Mutating a minibinder against a Planctomycetia helix-turn-helix protein

A helical tryptophan, with several arginines around it, was the most distinctive residue of this site on a helix-turn-helix domain protein from Planctomycetia. The binder was an 83-residue helical minibinder. All structures and binding changes here were predicted, not measured.

Target: MQNQARSNVLLVNAREAATMLAVSPRKLWAMTFEETPSLPYVRCGRLVRYSPNDLRRWIDVQRKGGDNDE

Starting binder: SEEEKDKIIDKAFGKIINKLDEEEAKLALALLEQVAKLKSKKAAKILSGYYRPIFKEQGFSEELIQAILKQAEKVIEEILALQ

Co-folded model of the target and the binder:
Amino acid sequence: MQNQARSNVLLVNAREAATMLAVSPRKLWAMTFEETPSLPYVRCGRLVRYSPNDLRRWIDVQRKGGDNDE
Amino acid sequence: SEEEKDKIIDKAFGKIINKLDEEEAKLALALLEQVAKLKSKKAAKILSGYYRPIFKEQGFSEELIQAILKQAEKVIEEILALQ
């Protein structure tokens, strides 16, 4: 239960983010920089990192036919 | 098969994706994808040699260049092993 998403981490790297979203590294990159709506990221210097909370929110925005939110 | 080639490319890109910014990734991926279409290590070495000065001009660190070229070498080795 505790280690599922490492919910206590603030940021994850691109490989971890791809694993979390069950997509290939190339797809993750495209989702971040080529597709719309873009996958949110944080730039740490030159490096690209992802917030698991931002990823969860991004998923919620993409959700189709889910909850009765109107 | 194309599915197996895609897995090889993604494995190689995954090894270096954490070290790349947006522009570096485009160029590195272009090399890896082109290498995956080649039929010999000699062709891959020639293509990598073409990319090396481009990487330097774009400001890639030597460590990053070495990492990218190492993955290109692994891609061609794995592609040839499929045959």
């Amino acid at each position: 239960m505790q280690n599922q998403a490492r919910s206590n981490v603030l940021l994850v790297n691109a490989r971890e983010a791809a694993t979390m979203l069950a997509v290939s590294p190339r797809k993750l990159w495209a989702m971040t920089f080529e597709e719309t709506p873009s996958l949110p990221y944080v730039r740490c210097g030159r490096l690209v990192r992802y917030s698991p909370n931002d990823l969860r929110r991004w998923i919620d925005v993409q959700r189709k036919g889910g909850d009765n939110d109107e | 098969s194309e599915e197996e080639k895609d897995k090889i490319i993604d494995k190689a890109f995954g090894k270096i994706i954490n070290k790349l910014d947006e522009e570096e990734a485009k160029l590195a991926l272009a090399l890896l994808e082109q290498v995956a279409k080649l039929k010999s290590k000699k062709a891959a070495k020639i293509l990598s040699g073409y990319y090396r000065p481009i990487f330097k001009e774009q400001g890639f660190s030597e460590e990053l260049i070495q990492a990218i070229l190492k993955q290109a070498e692994k891609v061609i080795e794995e592609i040839l092993a499929l045959q």

Each design was built on the best design so far, initially the starting binder, and only improvements were carried forward. Mutations always refer to the binder.

A25N replaced a helix 2 alanine that rested against target W29. Adding it was predicted to weaken binding. No reliable bound structure emerged, but the space beside the tryptophan may have been too tight for a larger, polar side chain.

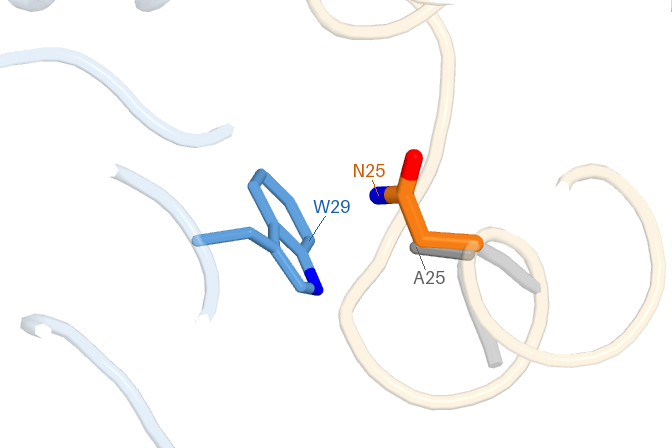
A25N beside target W29, with the old side chain gray, the new one orange and the target blue. Throughout, dashed lines are the polar contacts of just the one model drawn; some don't hold up in repeat predictions, and the text doesn't count them.

D21Y/E22D/E33V changed loop residue D21, which grazed target W29, R43 and R46, and two helix 2 residues: E22, against target F33, and E33, salt-bridged to target R26. The prediction was for much weaker binding. The complex could not be modelled with confidence, and no single mutation could be blamed.

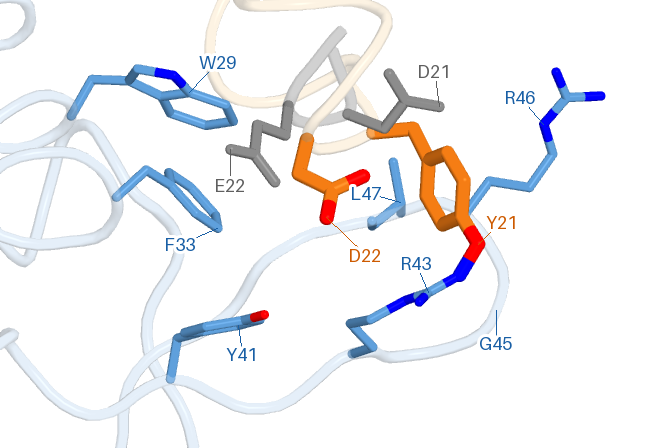
E22D and D21Y near target W29, F33, R43 and R46.

D21S changed only that loosely touching loop aspartate. Introduced into the binder, it improved the predicted affinity and was carried forward. The serine settled against target R46, and binder N18 gained a backbone hydrogen bond to target R49. A smaller side chain probably let the loop sit closer, even at the cost of a negative charge near arginines.

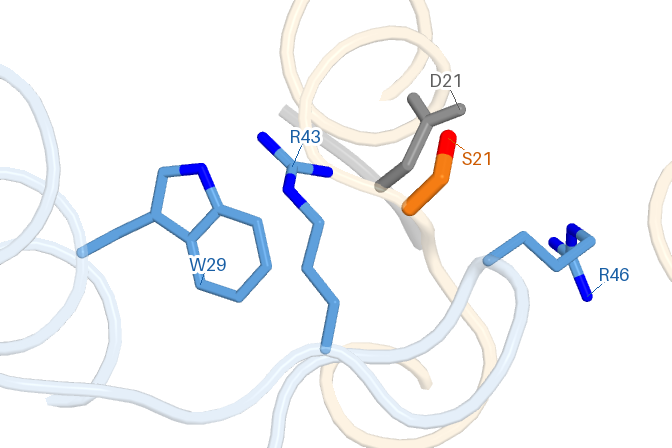
D21S with target W29, R43 and R46.

I17M/S21T/E22D altered helix 1's I17, nestled among target A14, R15, P25 and W29, the new serine on target R46, and E22, which now paired with target R43 besides touching F33. With these in place, the binder was expected to bind far worse. Its placement was uncertain, though methionine may have fitted the isoleucine's hollow poorly.

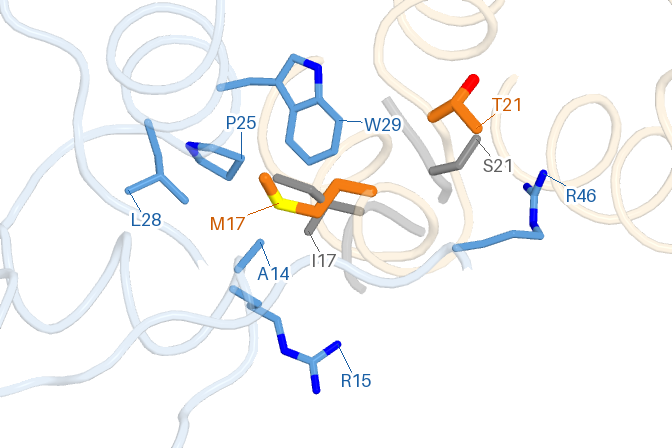
I17M and S21T with target A14, R15, P25, W29 and R46.

F13S removed a helix 1 ring that lay across target P25, R26 and W29. The change made predicted binding much weaker. No dependable pose resulted, and serine presumably left that largely nonpolar patch uncovered.

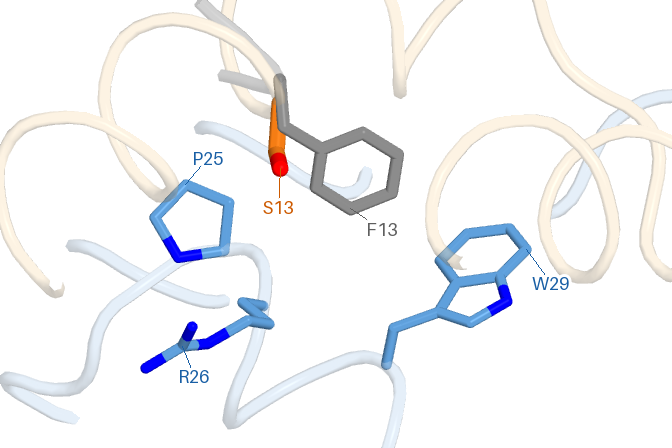
F13S facing target P25, R26 and W29.

I9L/L20M/L29F changed I9 in helix 1 and L29 in helix 2, both against target R26, and loop residue L20, which skimmed target W29, R46, L47 and V48. Modelled binding came out weaker than for the best design so far. L9 only brushed R26, M20 stayed loose, and F29 shifted onto W29. Binder D6 and D10 lost hydrogen bonds to R26, suggesting that the repacking had unsettled helix 1.

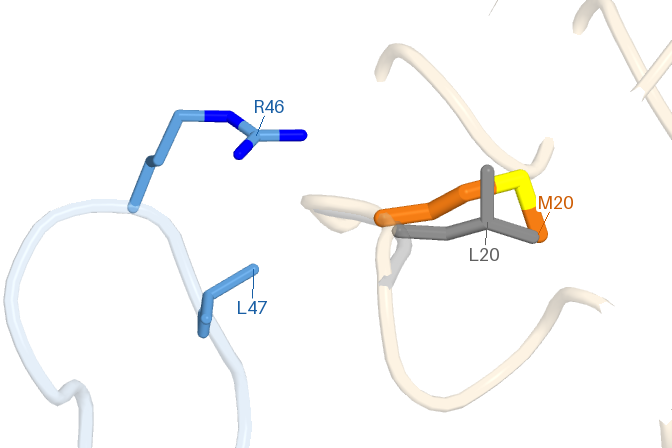
L20M near target R46 and L47.

I17Y/E22Y/L64E replaced the isoleucine lodged by target P25, the glutamate on target F33 and R43, and a helix 4 leucine just within reach of target R46. Together they sharply reduced the predicted affinity. There was no trustworthy complex to inspect, but crowding by tyrosine at position 17 was one possible cause.

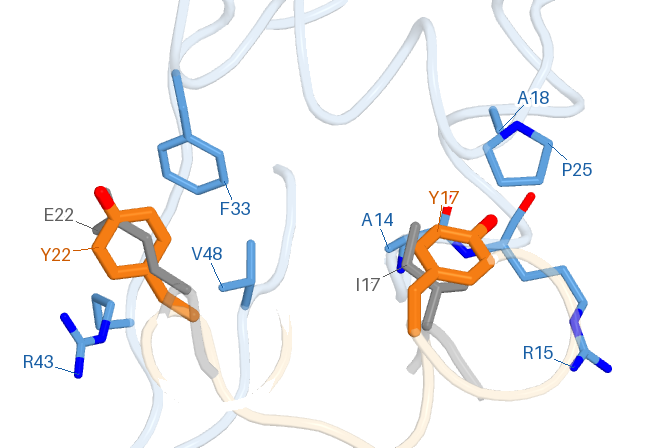
I17Y and E22Y with target A14, R15, P25, F33 and R43.

D6Y/L20Y/E22D changed helix 1's D6, salt-bridged and hydrogen-bonded to target R26, along with the lightly engaged L20 and, again, E22 by target F33 and R43. This binder was expected to bind far worse, and it had no well-defined position on the target. Removing one acid and shortening another could have cost the arginine pairings.

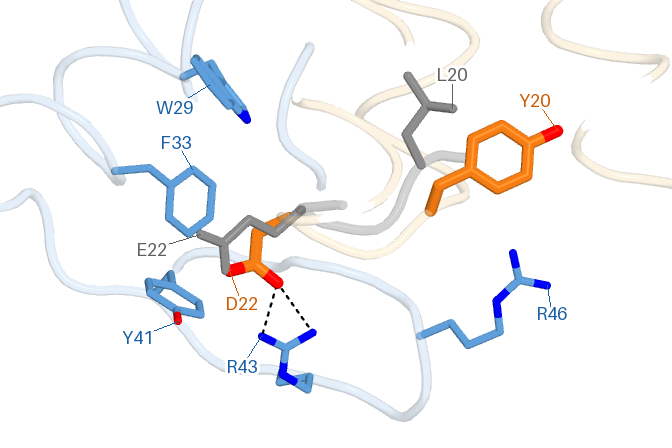
E22D and L20Y near target W29, F33, R43 and R46.

F13M put a flexible hydrophobic chain in place of the ring covering target P25, R26 and W29. Adding it was predicted to weaken binding greatly. No convincing pose was found, which suggested that hydrophobicity without the flat ring was insufficient.

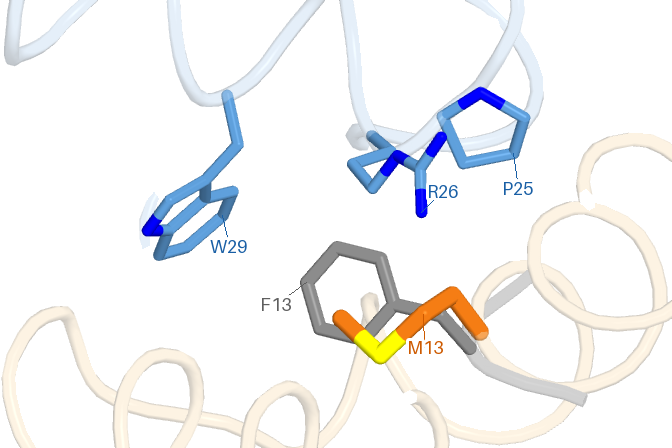
F13M facing target P25, R26 and W29.

E24I replaced the helix 2 glutamate that formed a salt bridge with target R46. The prediction was for much weaker binding, with the arrangement unresolved. Isoleucine cannot pair with arginine, so the lost charge was the likely cause.

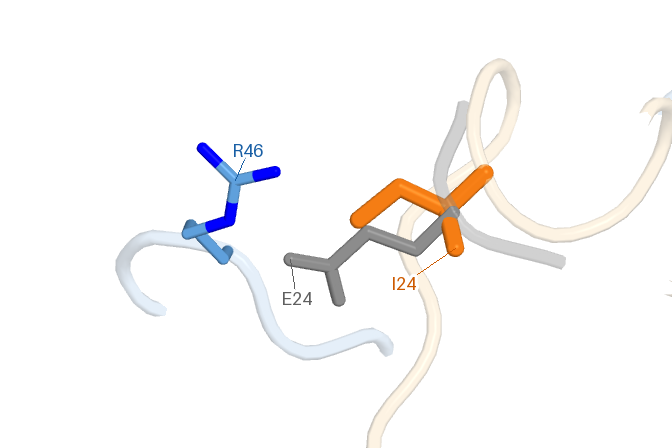
E24I beside target R46.

F13Y added a hydroxyl to the ring on target P25, R26 and W29. It severely compromised the computed affinity and gave no reliable complex. Taken with serine and methionine, this suggested a spot suited to phenylalanine's particular size, shape and nonpolar edge.

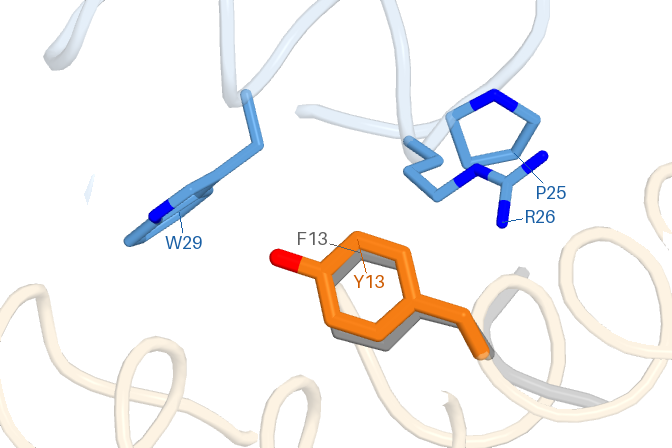
F13Y facing target P25, R26 and W29.

G14E gave a side chain to a helix 1 glycine whose backbone hydrogen-bonded to target R15. With it, the binder was expected to bind worse. The glutamate kept that bond and pressed on target R15 and P25, but binder D10 lost its hydrogen bond and packing with target R26, and binder K15 lost its backbone bond to R15. The added bulk probably nudged the helix out of position.

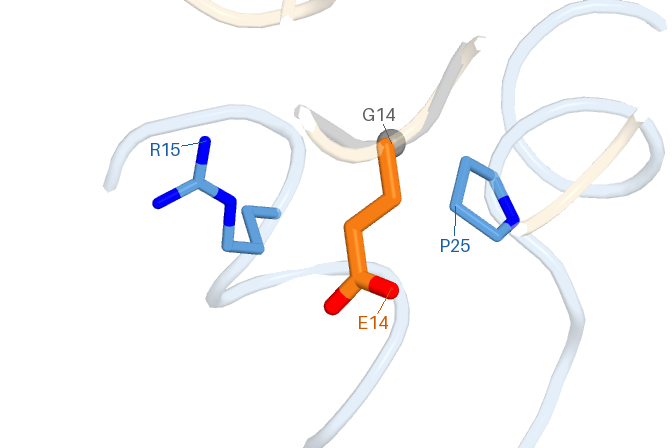
G14E with target R15 and P25.

K7A/I9M/A25G changed helix 1's K7, which had no lasting target contact, I9 on target R26, and A25 on target W29. Adding these made predicted binding much tighter, and all three joined D21S in the best design so far. M9 stayed on R26, while G25 scarcely met W29 and binder L20 and L29 now packed against it. Binder D10 gained a hydrogen bond to target S24, although E33 lost its bridge to R26. Removing the alanine's methyl may have let the leucines close around the tryptophan, consistent with A25N, but none of the three was tested alone.

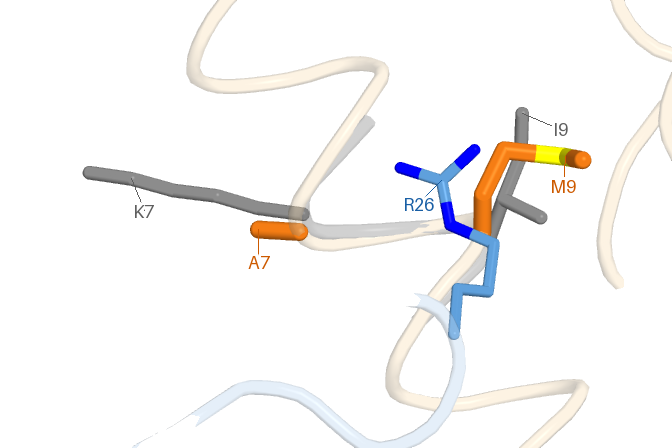
I9M and K7A with target R26.

G14A/K42S/K74I changed the glycine bonded to target R15, plus lysines in helices 3 and 4 that made no steady contact. Modelled binding was weaker than for the best design so far. The alanine touched target P25 but lacked the R15 bond, and binder D10 lost its bond to target S24. Even a methyl may have held helix 1 away.

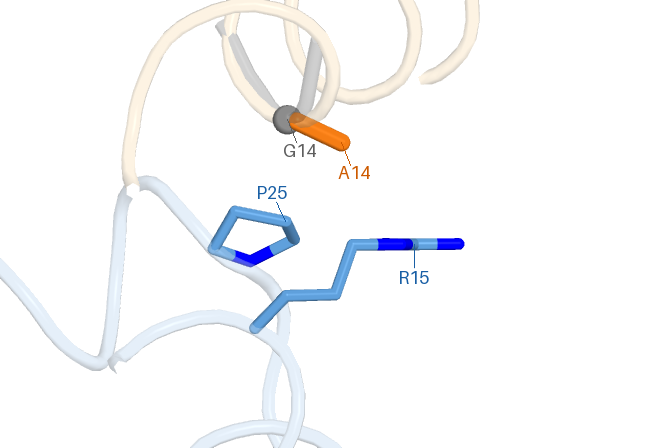
G14A with target R15 and P25.

G14A/K74I/I79V combined the same glycine and helix 4 lysine mutations with one at I79, also off the interface in helix 4. They lowered the predicted affinity. This time the alanine kept the bond to target R15 and leaned on that residue, while binder D10 lost its hydrogen bonds to target S24 and R26. Both alanine designs also contained K74I, but the resemblance to G14E pointed toward crowding at position 14.

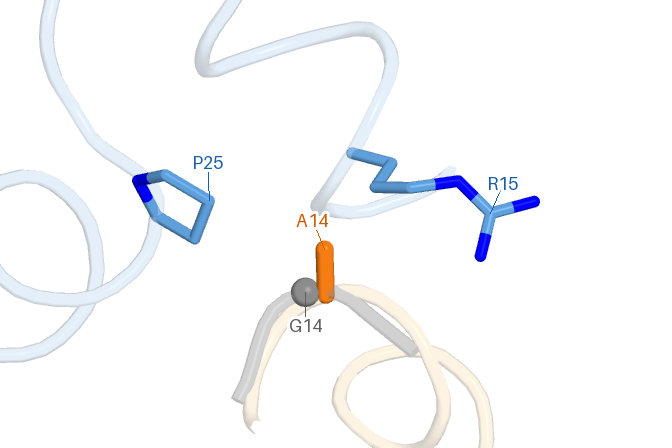
G14A beside target R15 and P25.

K19D/E23N/I79V changed K19, whose backbone bonded to target R46 from the end of helix 1, and the noncontacting E23 and I79. With these in place, the binder was expected to bind about the same, and they were not kept. D19 retained the bond, which needs no particular side chain. Binder E33 regained its bridge to target R26 without evident benefit.

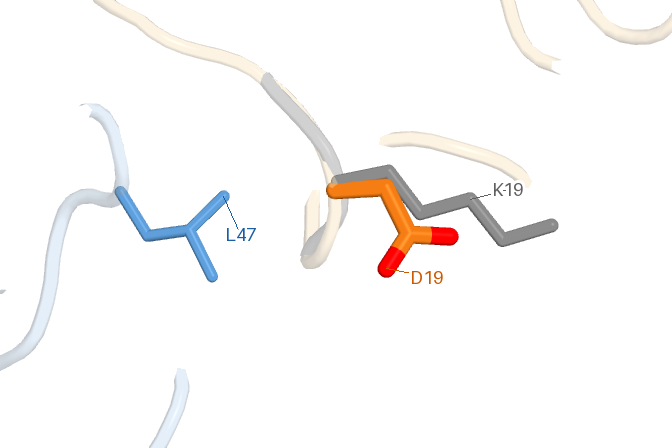
K19D near target L47.

L20F/E22H/L29Q replaced both leucines on target W29, of which L29 also touched target R26, and the glutamate on target F33. Adding them was predicted to weaken binding greatly. F20 and H22 kept their partners, whereas Q29 only grazed target W29 and E34. Lost nonpolar packing at position 29 was the most visible explanation, though the other mutations could have contributed.

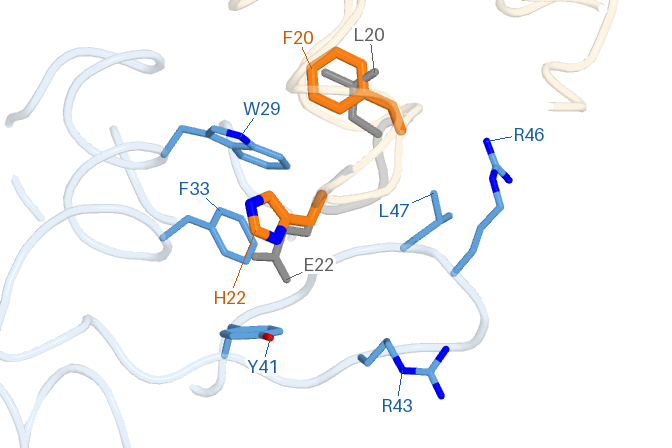
L20F and E22H near target W29, F33, R43 and R46.

D10Q/E24T/L29I changed helix 1's D10, which lay along target S24, P25 and R26, hydrogen-bonding to S24 and the R26 backbone and salt-bridging to R26. It also changed E24, paired with target R46, and L29, on target R26 and W29. The prediction was for far weaker binding. I29 kept its contacts, but Q10 and T24 hardly reached their partners, and binder D6 and M9 let go of R26. Losing the two acids probably mattered most, and the return of binder E33's bridge to R26 did not compensate.

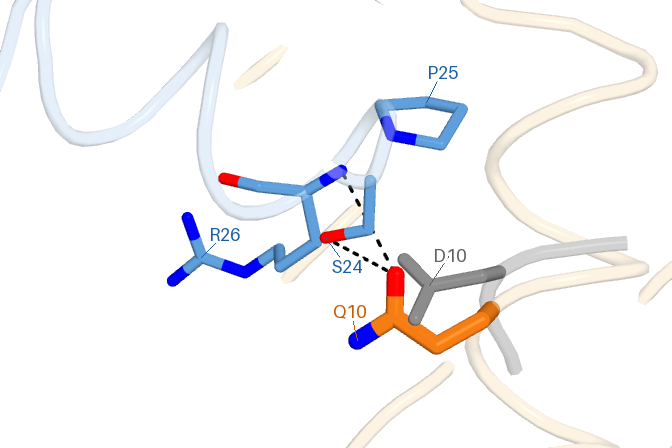
D10Q with target S24, P25 and R26.

The best design overall was K7A/I9M/D21S/A25G, predicted to bind far better than the starting binder, with a confidently modelled interface.

Final binder: SEEEKDAIMDKAFGKIINKLSEEEGKLALALLEQVAKLKSKKAAKILSGYYRPIFKEQGFSEELIQAILKQAEKVIEEILALQ

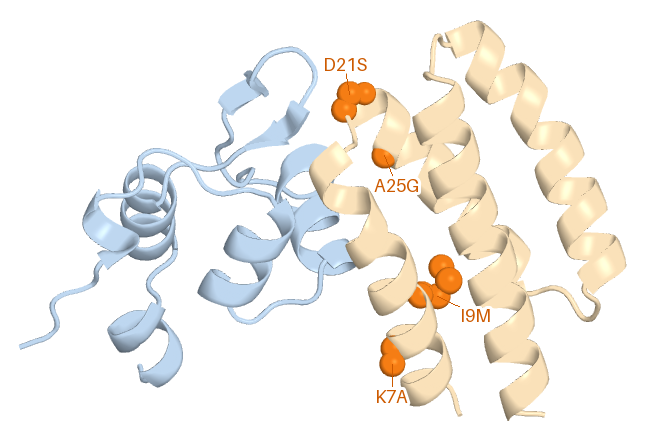
The final complex, with the target pale blue, the binder pale orange and side chains that differ from the start as orange spheres.

The predictions favored a close nonpolar fit over target P25, R26 and W29, supplied by binder M9, F13, I17, L20 and L29. The evidence was clearest for phenylalanine at 13, since the others changed only in combinations. Around that core they favored acids facing arginines, with binder D6 and D10 on target R26 and E24 on target R46, while E33's bridge appeared dispensable. Binder E22 lay on target F33, and every design that replaced it fared much worse, though always with other mutations present. Binder N18 hydrogen-bonded to target N13, A14, R15 and R49 but was never varied.

Where the chains approached closely, the predictions favored small binder residues: glycine at 14, serine at 21 and probably glycine at 25. They argued against adding bulk at those positions, replacing F13 even with tyrosine, or removing the acids at 6, 10 and 24.